A phenylalanine near the end of one helix is the most distinctive residue of this site, a large aromatic ring on which two helices of the starting binder converge. It belongs to the target, a tetratricopeptide repeat protein from Methanomicrobiales. All structures and outcomes here are computed rather than measured, so read every effect on binding as a prediction.

Target sequence: MEKYLDDYIARMRTHYPRFPSGTAHEIASAFLAFKFGLYENAVRECAHALSLVPDSPTNAALKKALAIVQANAEDRNNSKVTPDLSVAFTPEERMFVAINLPADKIEDPGTLELDNALILIYVVALITSSDDEEMLEEHRRMIVRMLTDYKKAMGME

Starting minibinder, 82 residues: MSPEQEREEREIMRKVRRALRRLQRAVERGESEERVYRLFFKLFSLMYRAHNLGVSREDMRELAETFFAMAEAMRELERQRQ

That ring is target Phe36, and binder Met47, His51, Met60 and Ala64 gather around it. The binder's second helix lays aromatic side chains across target His25, Ala28, Phe31 and Leu32, while its third helix covers target Ser29, Leu38 and their neighbors. Substitutions always refer to the binder. Each candidate is built on, and compared with, the parent, meaning the best design so far.

## Candidate 1: F41W, H51Y

Binder Phe41 rests against target Ala24, His25, Ala28, Ser129 and Met135, and binder His51 leans on target Phe36. The predicted effect is large and positive, so this becomes the parent.

Trp41 reaches target Ala125, Leu126 and His139 and hydrogen-bonds to Ser129. Tyr51 keeps target Phe36 and adds a hydrogen bond to the Lys35 backbone. Both larger rings combine packing with a polar contact, and either could account for the gain.

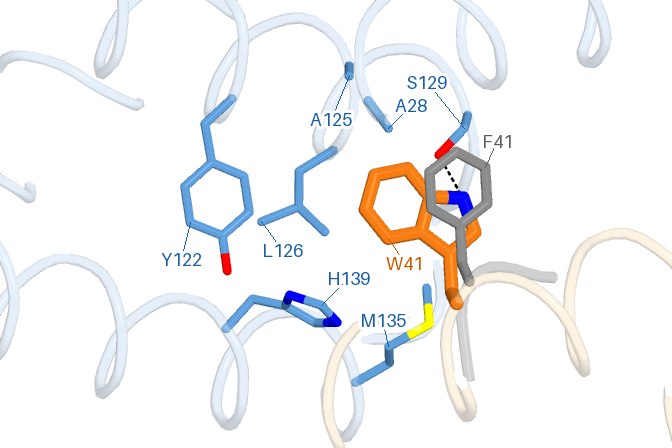
F41W beside target Ala125, Leu126, Ser129 and His139, with the old side chain gray, the new one orange and target residues blue. Each close-up shows one of several predicted models, with close polar atoms joined by dashes; only those that persist from model to model count as bonds in the text.

## Candidate 2: W41I, R61M, F67T

In the parent, Trp41 fills the pocket between target Ala28, Leu126 and Met135, Arg61 touches target Leu38, and Phe67 covers target Leu32. These substitutions have a strongly negative predicted effect.

No reliable bound arrangement emerges, leaving no contacts to inspect. Trading two rings for short, branched side chains plausibly removes too much packing surface.

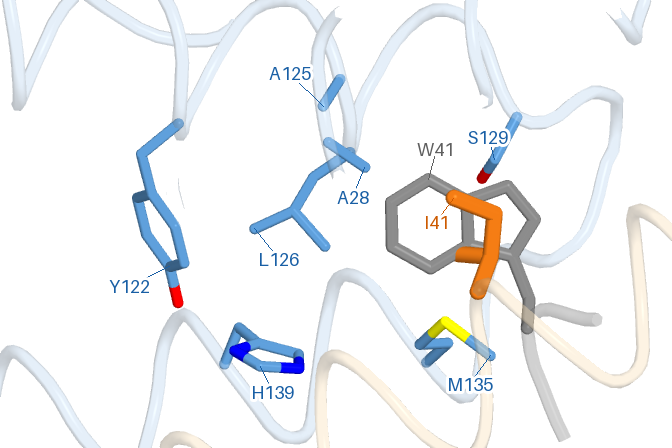
W41I with target Ala28, Leu126, Ser129 and Met135.

## Candidate 3: W41L, R57D, F68H

Besides the pocket residue Trp41, this changes Arg57, which grazes target Phe36, and Phe68, which spans target Ser29, Ala33, Leu38, Asn41 and Glu45. The predicted effect is negative, by a wide margin.

Leu41 retains only target Leu126, and Asp57 finds no lasting partner. His68 hydrogen-bonds to target Ser29 but gives up Leu38. The underfilled pocket is a likely cause, since leucine is hydrophobic but much smaller than tryptophan.

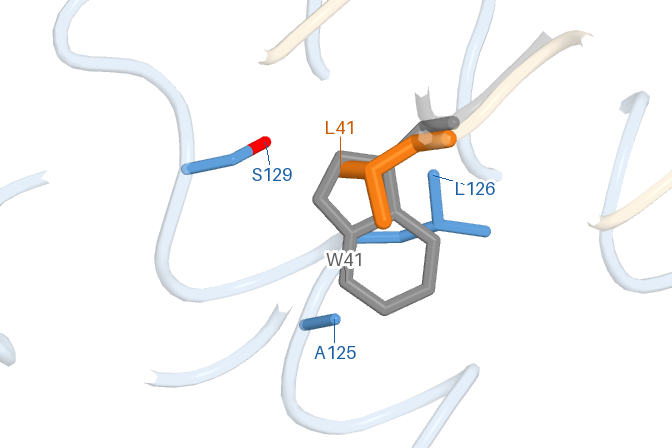
W41L near target Ala125, Leu126 and Ser129, with the old binder laid onto the new pose.

## Candidate 4: E34R, F67Y, A71T

Binder Glu34 has no stable partner, Phe67 lies on target Leu32, and Ala71 just reaches target His25. Here the predicted effect is positive, and all three substitutions carry forward.

Tyr67 keeps target Leu32 while its hydroxyl allows hydrogen bonds to His25 and Ser29. Thr71 packs against target His25, and Arg34 brushes Asp131. Tyrosine seems suited to this border between oily and polar surface, though its share of the gain is not isolated.

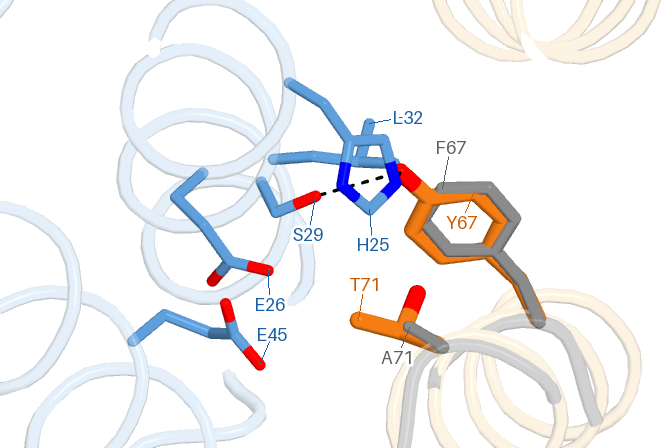
F67Y and A71T with target His25, Ser29 and Leu32.

## Candidate 5: Y37R, Y51E, R61K

Tyr37 covers target Ser21, Gly22 and His25, and Tyr51 covers target Lys35 and Phe36. Arg61 touches target Leu38 and hydrogen-bonds to the Gly37 backbone. The result is a large negative predicted effect.

Arg37 keeps only target Ser21, Lys61 loses the backbone bond, and Glu51 forms a salt bridge with target Lys35. An exposed ion pair competes with water, so it may be poor compensation for the lost aromatic packing.

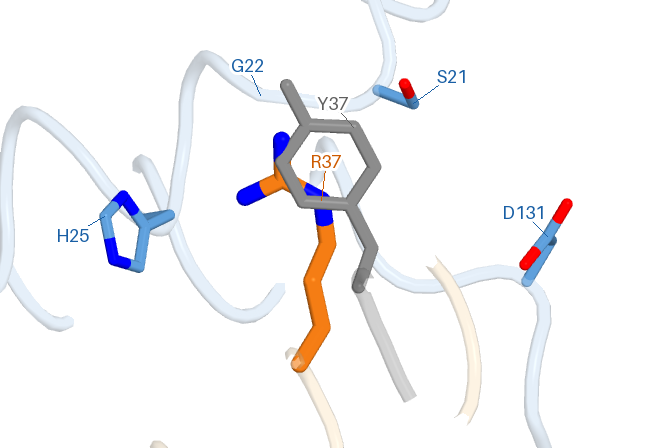
Y37R near target Ser21, Gly22 and His25.

## Candidate 6: R38D, F44G, Y67W

Arg38 pairs with target Asp132, Phe44 sits among target Ala28, Phe31, Leu32 and Tyr122, and Tyr67 hydrogen-bonds to target His25 and Ser29. Together the substitutions have a sharply negative predicted effect.

Gly44 hardly reaches target Leu32, Asp38 loses the salt bridge, and Trp67 packs without the hydrogen bonds. Glycine probably leaves a cavity in the middle of the interface, and it also tends to destabilize helices.

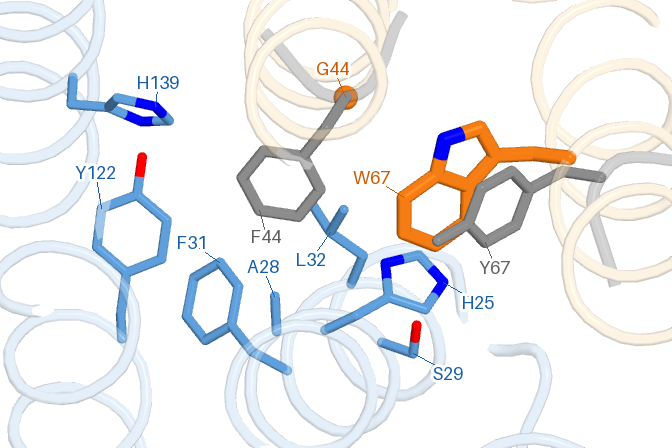
Y67W and F44G with target His25, Ala28, Ser29, Phe31, Leu32 and Tyr122.

## Candidate 7: F40Q, W41L, T71Q

Phe40 lies over target His25 and Ala28, Trp41 occupies its pocket, and Thr71 meets target His25. The predicted effect is strongly negative.

Both glutamines hydrogen-bond to target His25, but Gln40 loses Ala28, and Leu41 touches only target His139. The added polar contacts apparently cannot replace the surface that two rings buried.

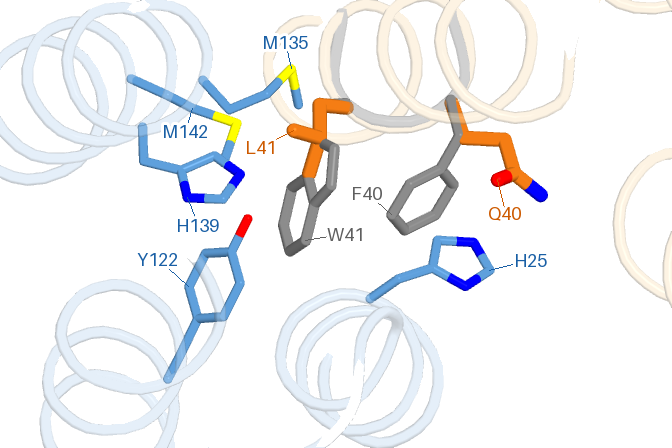
W41L and F40Q near target His25, Met135 and His139, with the old binder laid onto the new pose.

## Candidate 8: R57F, F68Y, T71F

Arg57 hydrogen-bonds to the backbone of target Lys35, Phe68 stretches from target Leu32 to Glu45, and Thr71 rests on target His25. For this set, the predicted effect is negative.

Phe57 trades its hydrogen bond for packing on target Phe36. Tyr68 bonds to the backbone of target Ser29 and Ala33 but leaves Leu32, while Phe71 meets target His25, Glu26 and Glu45. A nonpolar ring beside those carboxylates may be costly, although the contacts give no clear explanation.

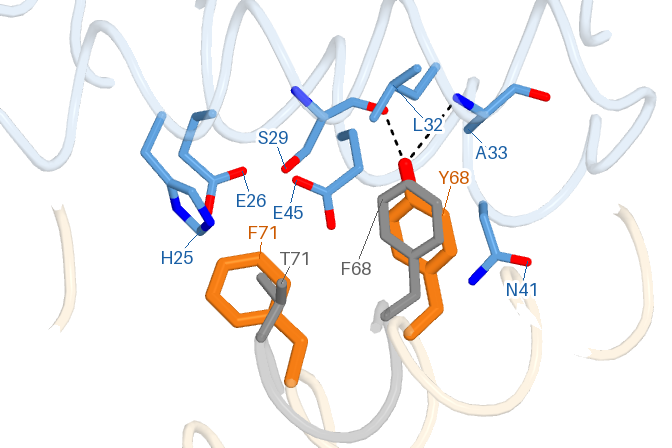
F68Y and T71F with target His25, Glu26, Ser29, Ala33 and Glu45.

## Candidate 9: S45H, E78H

Binder Ser45 hydrogen-bonds to target Glu138, while Glu78 makes no consistent contact. The predicted effect is about neutral, and the parent stays.

His45 packs against target Leu126, His139 and Met142 and hydrogen-bonds to His139. His78 reaches target Gly22. The new contacts may simply offset the lost bond to target Glu138.

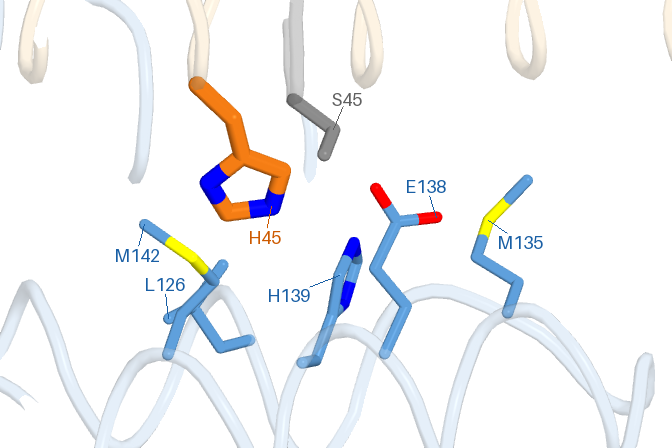
S45H with target Leu126, Glu138, His139 and Met142.

## Candidate 10: S45H, M60R, E78H

The same two histidine substitutions now accompany a change at Met60, which packs on target Phe36. This combination has a positive predicted effect and becomes the parent.

His45 makes the same contacts as before, His78 skims target Gly22 and His25, and Arg60 has no steady partner. The binder shifts, bringing Trp41 onto target His25, Tyr48 onto target Leu32, and Tyr51 into a hydrogen bond with the target Lys35 backbone. M60R alone separates this candidate from the previous one, so in this setting it seems to help indirectly, perhaps by letting the helices settle differently.

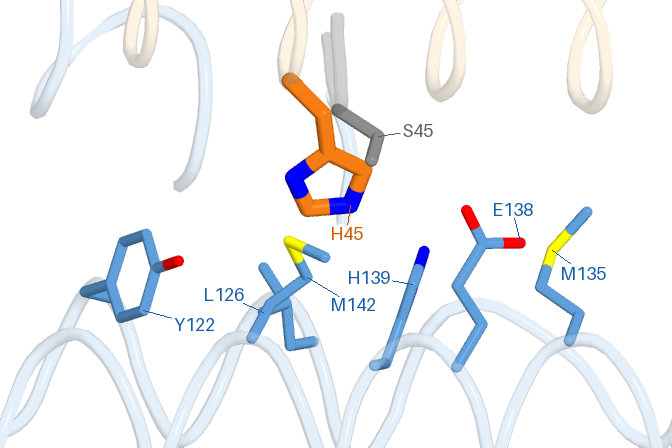
S45H with target Tyr122, Leu126, His139 and Met142.

## Candidate 11: Y37I, W41R, L63Q

Tyr37 now hydrogen-bonds to target Ser21 and the Gly22 backbone, Trp41 remains in its pocket, and Leu63 touches target Phe36. The predicted effect is large and negative.

The modeling finds no dependable pose. One plausible cause is that arginine brings a charge to a largely nonpolar pocket, while glutamine takes hydrophobic cover away from target Phe36.

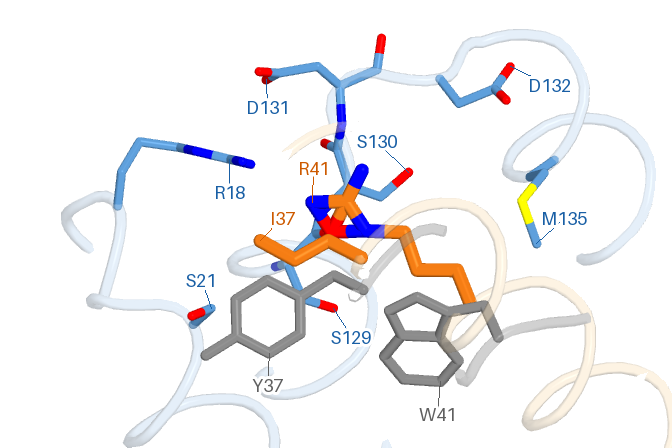
W41R and Y37I near target Ser21, Ser129, Asp131 and Met135.

## Candidate 12: F40S, W41N, F44W

Binder Phe40, Trp41 and Phe44 cluster around target Ala28, with Phe44 also reaching target Phe31, Leu32 and Tyr122. Replacing them together has a heavily negative predicted effect.

Ser40 scarcely meets target His25, and Asn41 holds only target Ser129. In a shifted pose, Trp44 reaches target Ala125 and Leu126 but loses Phe31 and Tyr122. It seems to slide toward the vacated pocket at the expense of its own site.

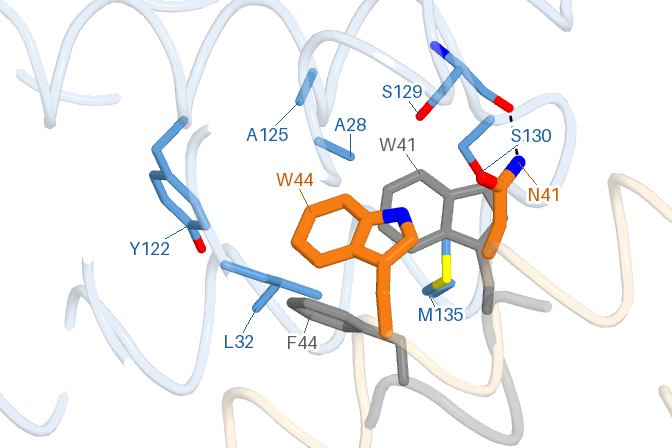
W41N and F44W with target Ala28, Leu32, Tyr122, Ala125 and Ser129.

## Candidate 13: R38Y, F40N, W41V

Arg38 lies against target Met135, while Phe40 and Trp41 share target His25 and Ala28. The predicted effect is negative, and very much so.

No trustworthy complex is obtained. Valine and asparagine are probably too small to cover this surface, in keeping with the other candidates that shrink positions 40 and 41.

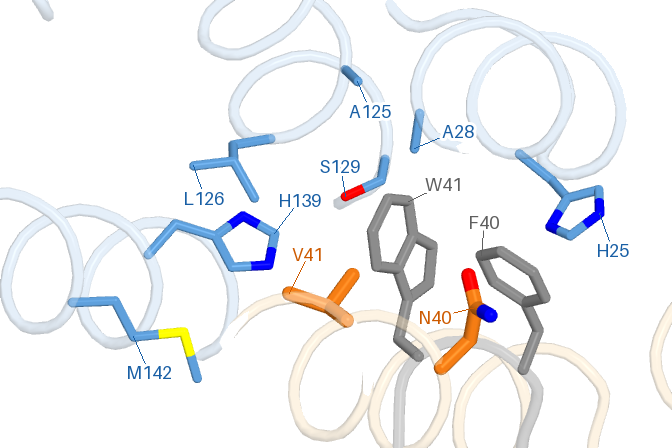
W41V and F40N with target His25, Ala28, Leu126 and His139.

## Candidate 14: M47F, L63K

Met47 contacts target Leu32 and Phe36, and Leu63 meets the same Phe36 from the third helix. A large negative predicted effect follows.

Phe47 keeps both partners, but Lys63 loses hold of the target. Nearby, binder Tyr48 leaves target Leu32 and Tyr122, and Tyr51 loses its backbone hydrogen bond. The rigid ring may crowd its neighbors, or lysine may suit this oily patch poorly, and the two cannot be separated here.

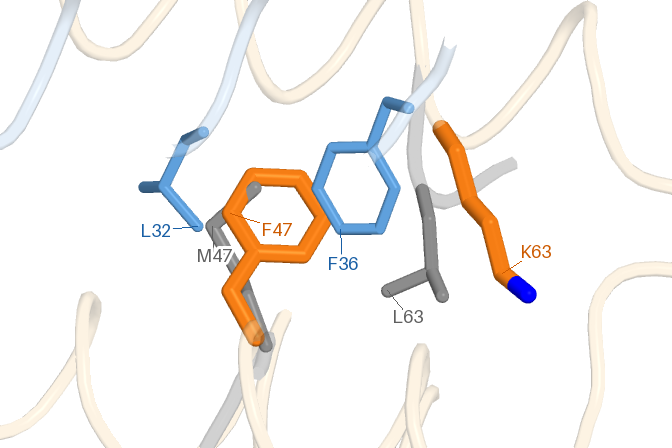
M47F and L63K with target Leu32 and Phe36.

## Candidate 15: R10E, K42R, F68L

Neither Arg10 nor Lys42 steadily contacts the target, while Phe68 touches target Leu38 and Asn41. Predicted binding is essentially unchanged, so the parent is kept.

Glu10 and Arg42 remain unengaged, and Leu68 only grazes target Asn41. In this pose, the ring at position 68 appears to contribute little.

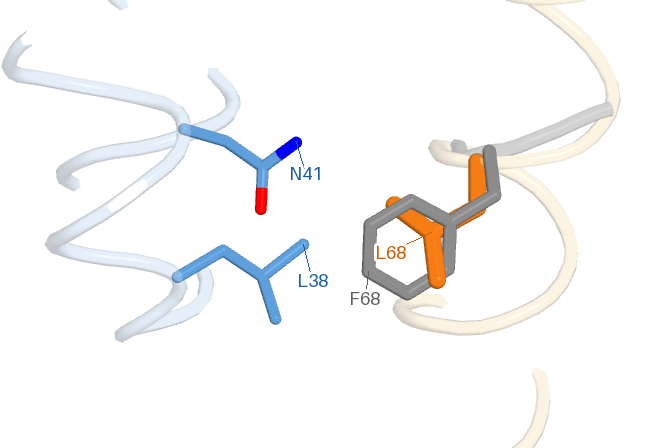
F68L beside target Leu38 and Asn41.

## Candidate 16: Y37V, A64N, T71R

Tyr37 bonds to target Ser21 and Gly22, Ala64 touches target Leu38, and Thr71 lightly meets target Ser29 and Glu45. The predicted effect is roughly neutral, and nothing carries forward.

Val37 loses the hydrogen bonds, and Asn64 keeps target Leu38. Arg71 forms salt bridges with target Glu26 and Glu45 and hydrogen-bonds to Ser29. A gain at this acidic patch may balance a loss at position 37, or both may matter little.

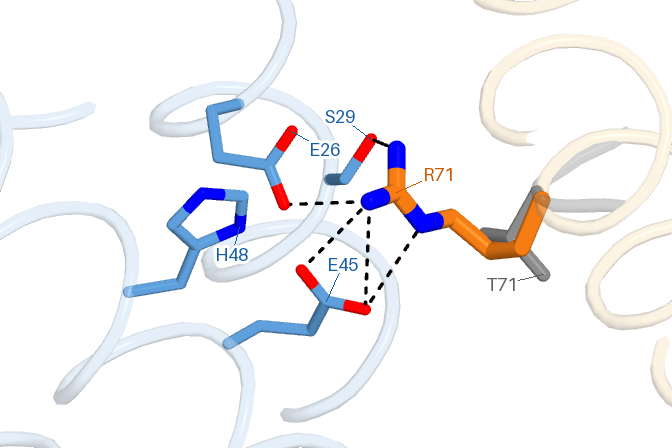
T71R with target Glu26, Ser29 and Glu45.

## Candidate 17: F44V, Y67M

Phe44 and Tyr67 flank target Leu32, with Tyr67 also bonding to the target Ser29 backbone and packing as far as Phe36 and Asn41. The predicted effect is strongly negative.

Val44 keeps only target Leu32. Met67 preserves most of the packing but loses target Asn41 and the hydrogen bond. Binder Met47 and Tyr48 also leave target Leu32, suggesting that the whole hydrophobic center loosens.

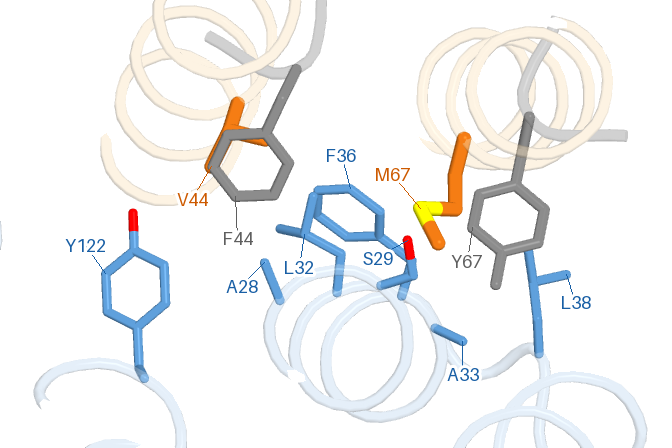
Y67M and F44V with target Ala28, Ser29, Leu32, Phe36 and Tyr122.

## Candidate 18: Y37I, F40H, Y67F

Tyr37 and Tyr67 hydrogen-bond to the backbone of target Gly22 and Ser29, respectively, and Phe40 covers target His25 and Ala28. These changes produce a large negative predicted effect.

Ile37 merely touches target Ser21, His40 bonds to target His25 but leaves Ala28, and Phe67 loses its hydrogen bond. Since candidate 16 tolerates losing Tyr37, albeit with other changes, positions 40 and 67 are the likelier causes.

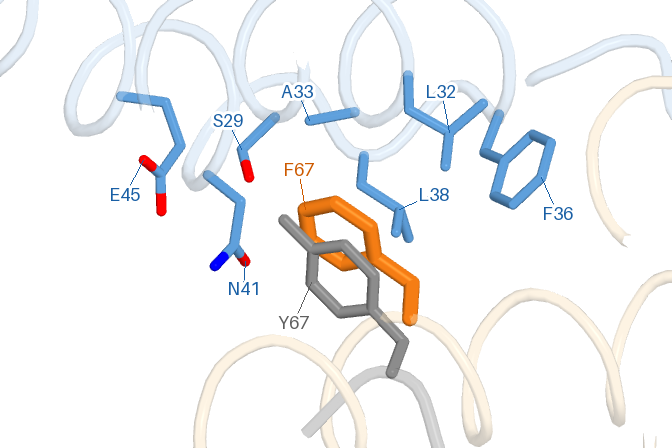
Y67F with target Ser29, Leu32, Ala33, Phe36 and Asn41.

## Candidate 19: F44E, H45K, L63I

Phe44 sits among target Ala28, Phe31, Leu32 and Tyr122, His45 meets target Leu126, His139 and Met142, and Leu63 touches target Phe36. Overall, the predicted effect is negative.

Glu44 hydrogen-bonds to target Tyr122 but loses Ala28 and Phe31. Lys45 gains a salt bridge to target Glu138, and Ile63 keeps target Phe36. Placing a carboxylate in nonpolar surroundings probably costs more than the new polar contacts return.

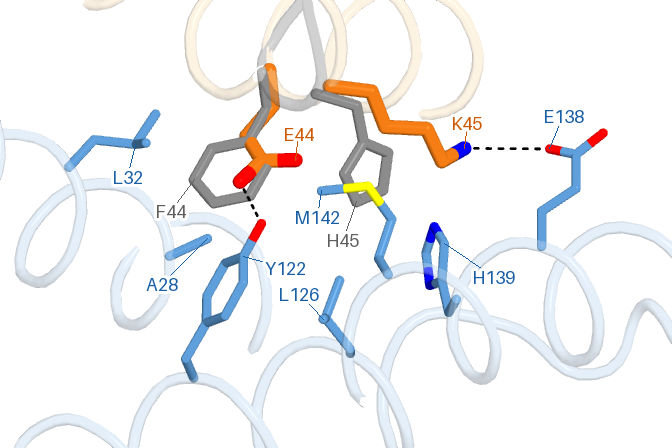
F44E and H45K with target Leu32, Tyr122, Glu138 and His139.

## What this target wants

The best design is candidate 10, which carries E34R, F41W, S45H, H51Y, M60R, F67Y, A71T and E78H. Its modeled interface is confident, and its predicted binding is far better than that of the starting design.

Final sequence: MSPEQEREEREIMRKVRRALRRLQRAVERGESERRVYRLFWKLFHLMYRAYNLGVSREDRRELAETYFAMTEAMRELHRQRQ

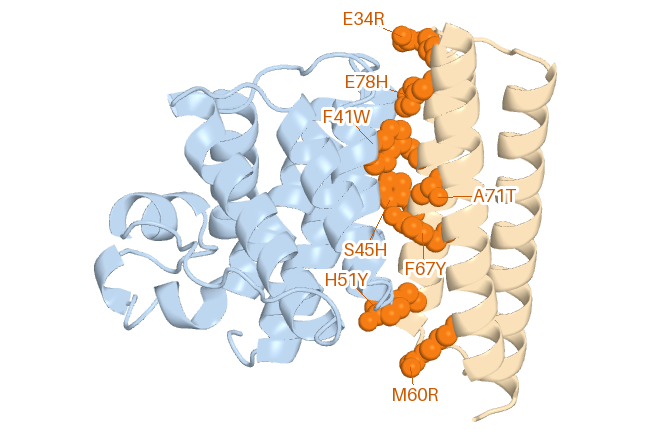
The whole final complex, with the target pale blue, the binder pale orange and side chains that differ from the start as orange spheres.

The predictions favor an aromatic core on the binder's second helix: tryptophan at 41 for the pocket lined by target Ala125, Leu126 and Met135, phenylalanine at 40 over target His25 and Ala28, and phenylalanine at 44 against target Phe31, Leu32 and Tyr122. Every candidate that replaces one of these fares worse, though always with other substitutions present.

Around target Phe36, they favor methionine at binder position 47 and leucine at 63, with tyrosines at 51 and 67 that both pack and hydrogen-bond to the target backbone. Arginine at 60 appears useful alongside histidines at 45 and 78. Binder positions 10, 42 and 68 look more forgiving, as may 37, 64 and 71.

The predictions argue against shrinking the core rings, putting charges on the nonpolar patches, or giving up close packing for an extra hydrogen bond or salt bridge.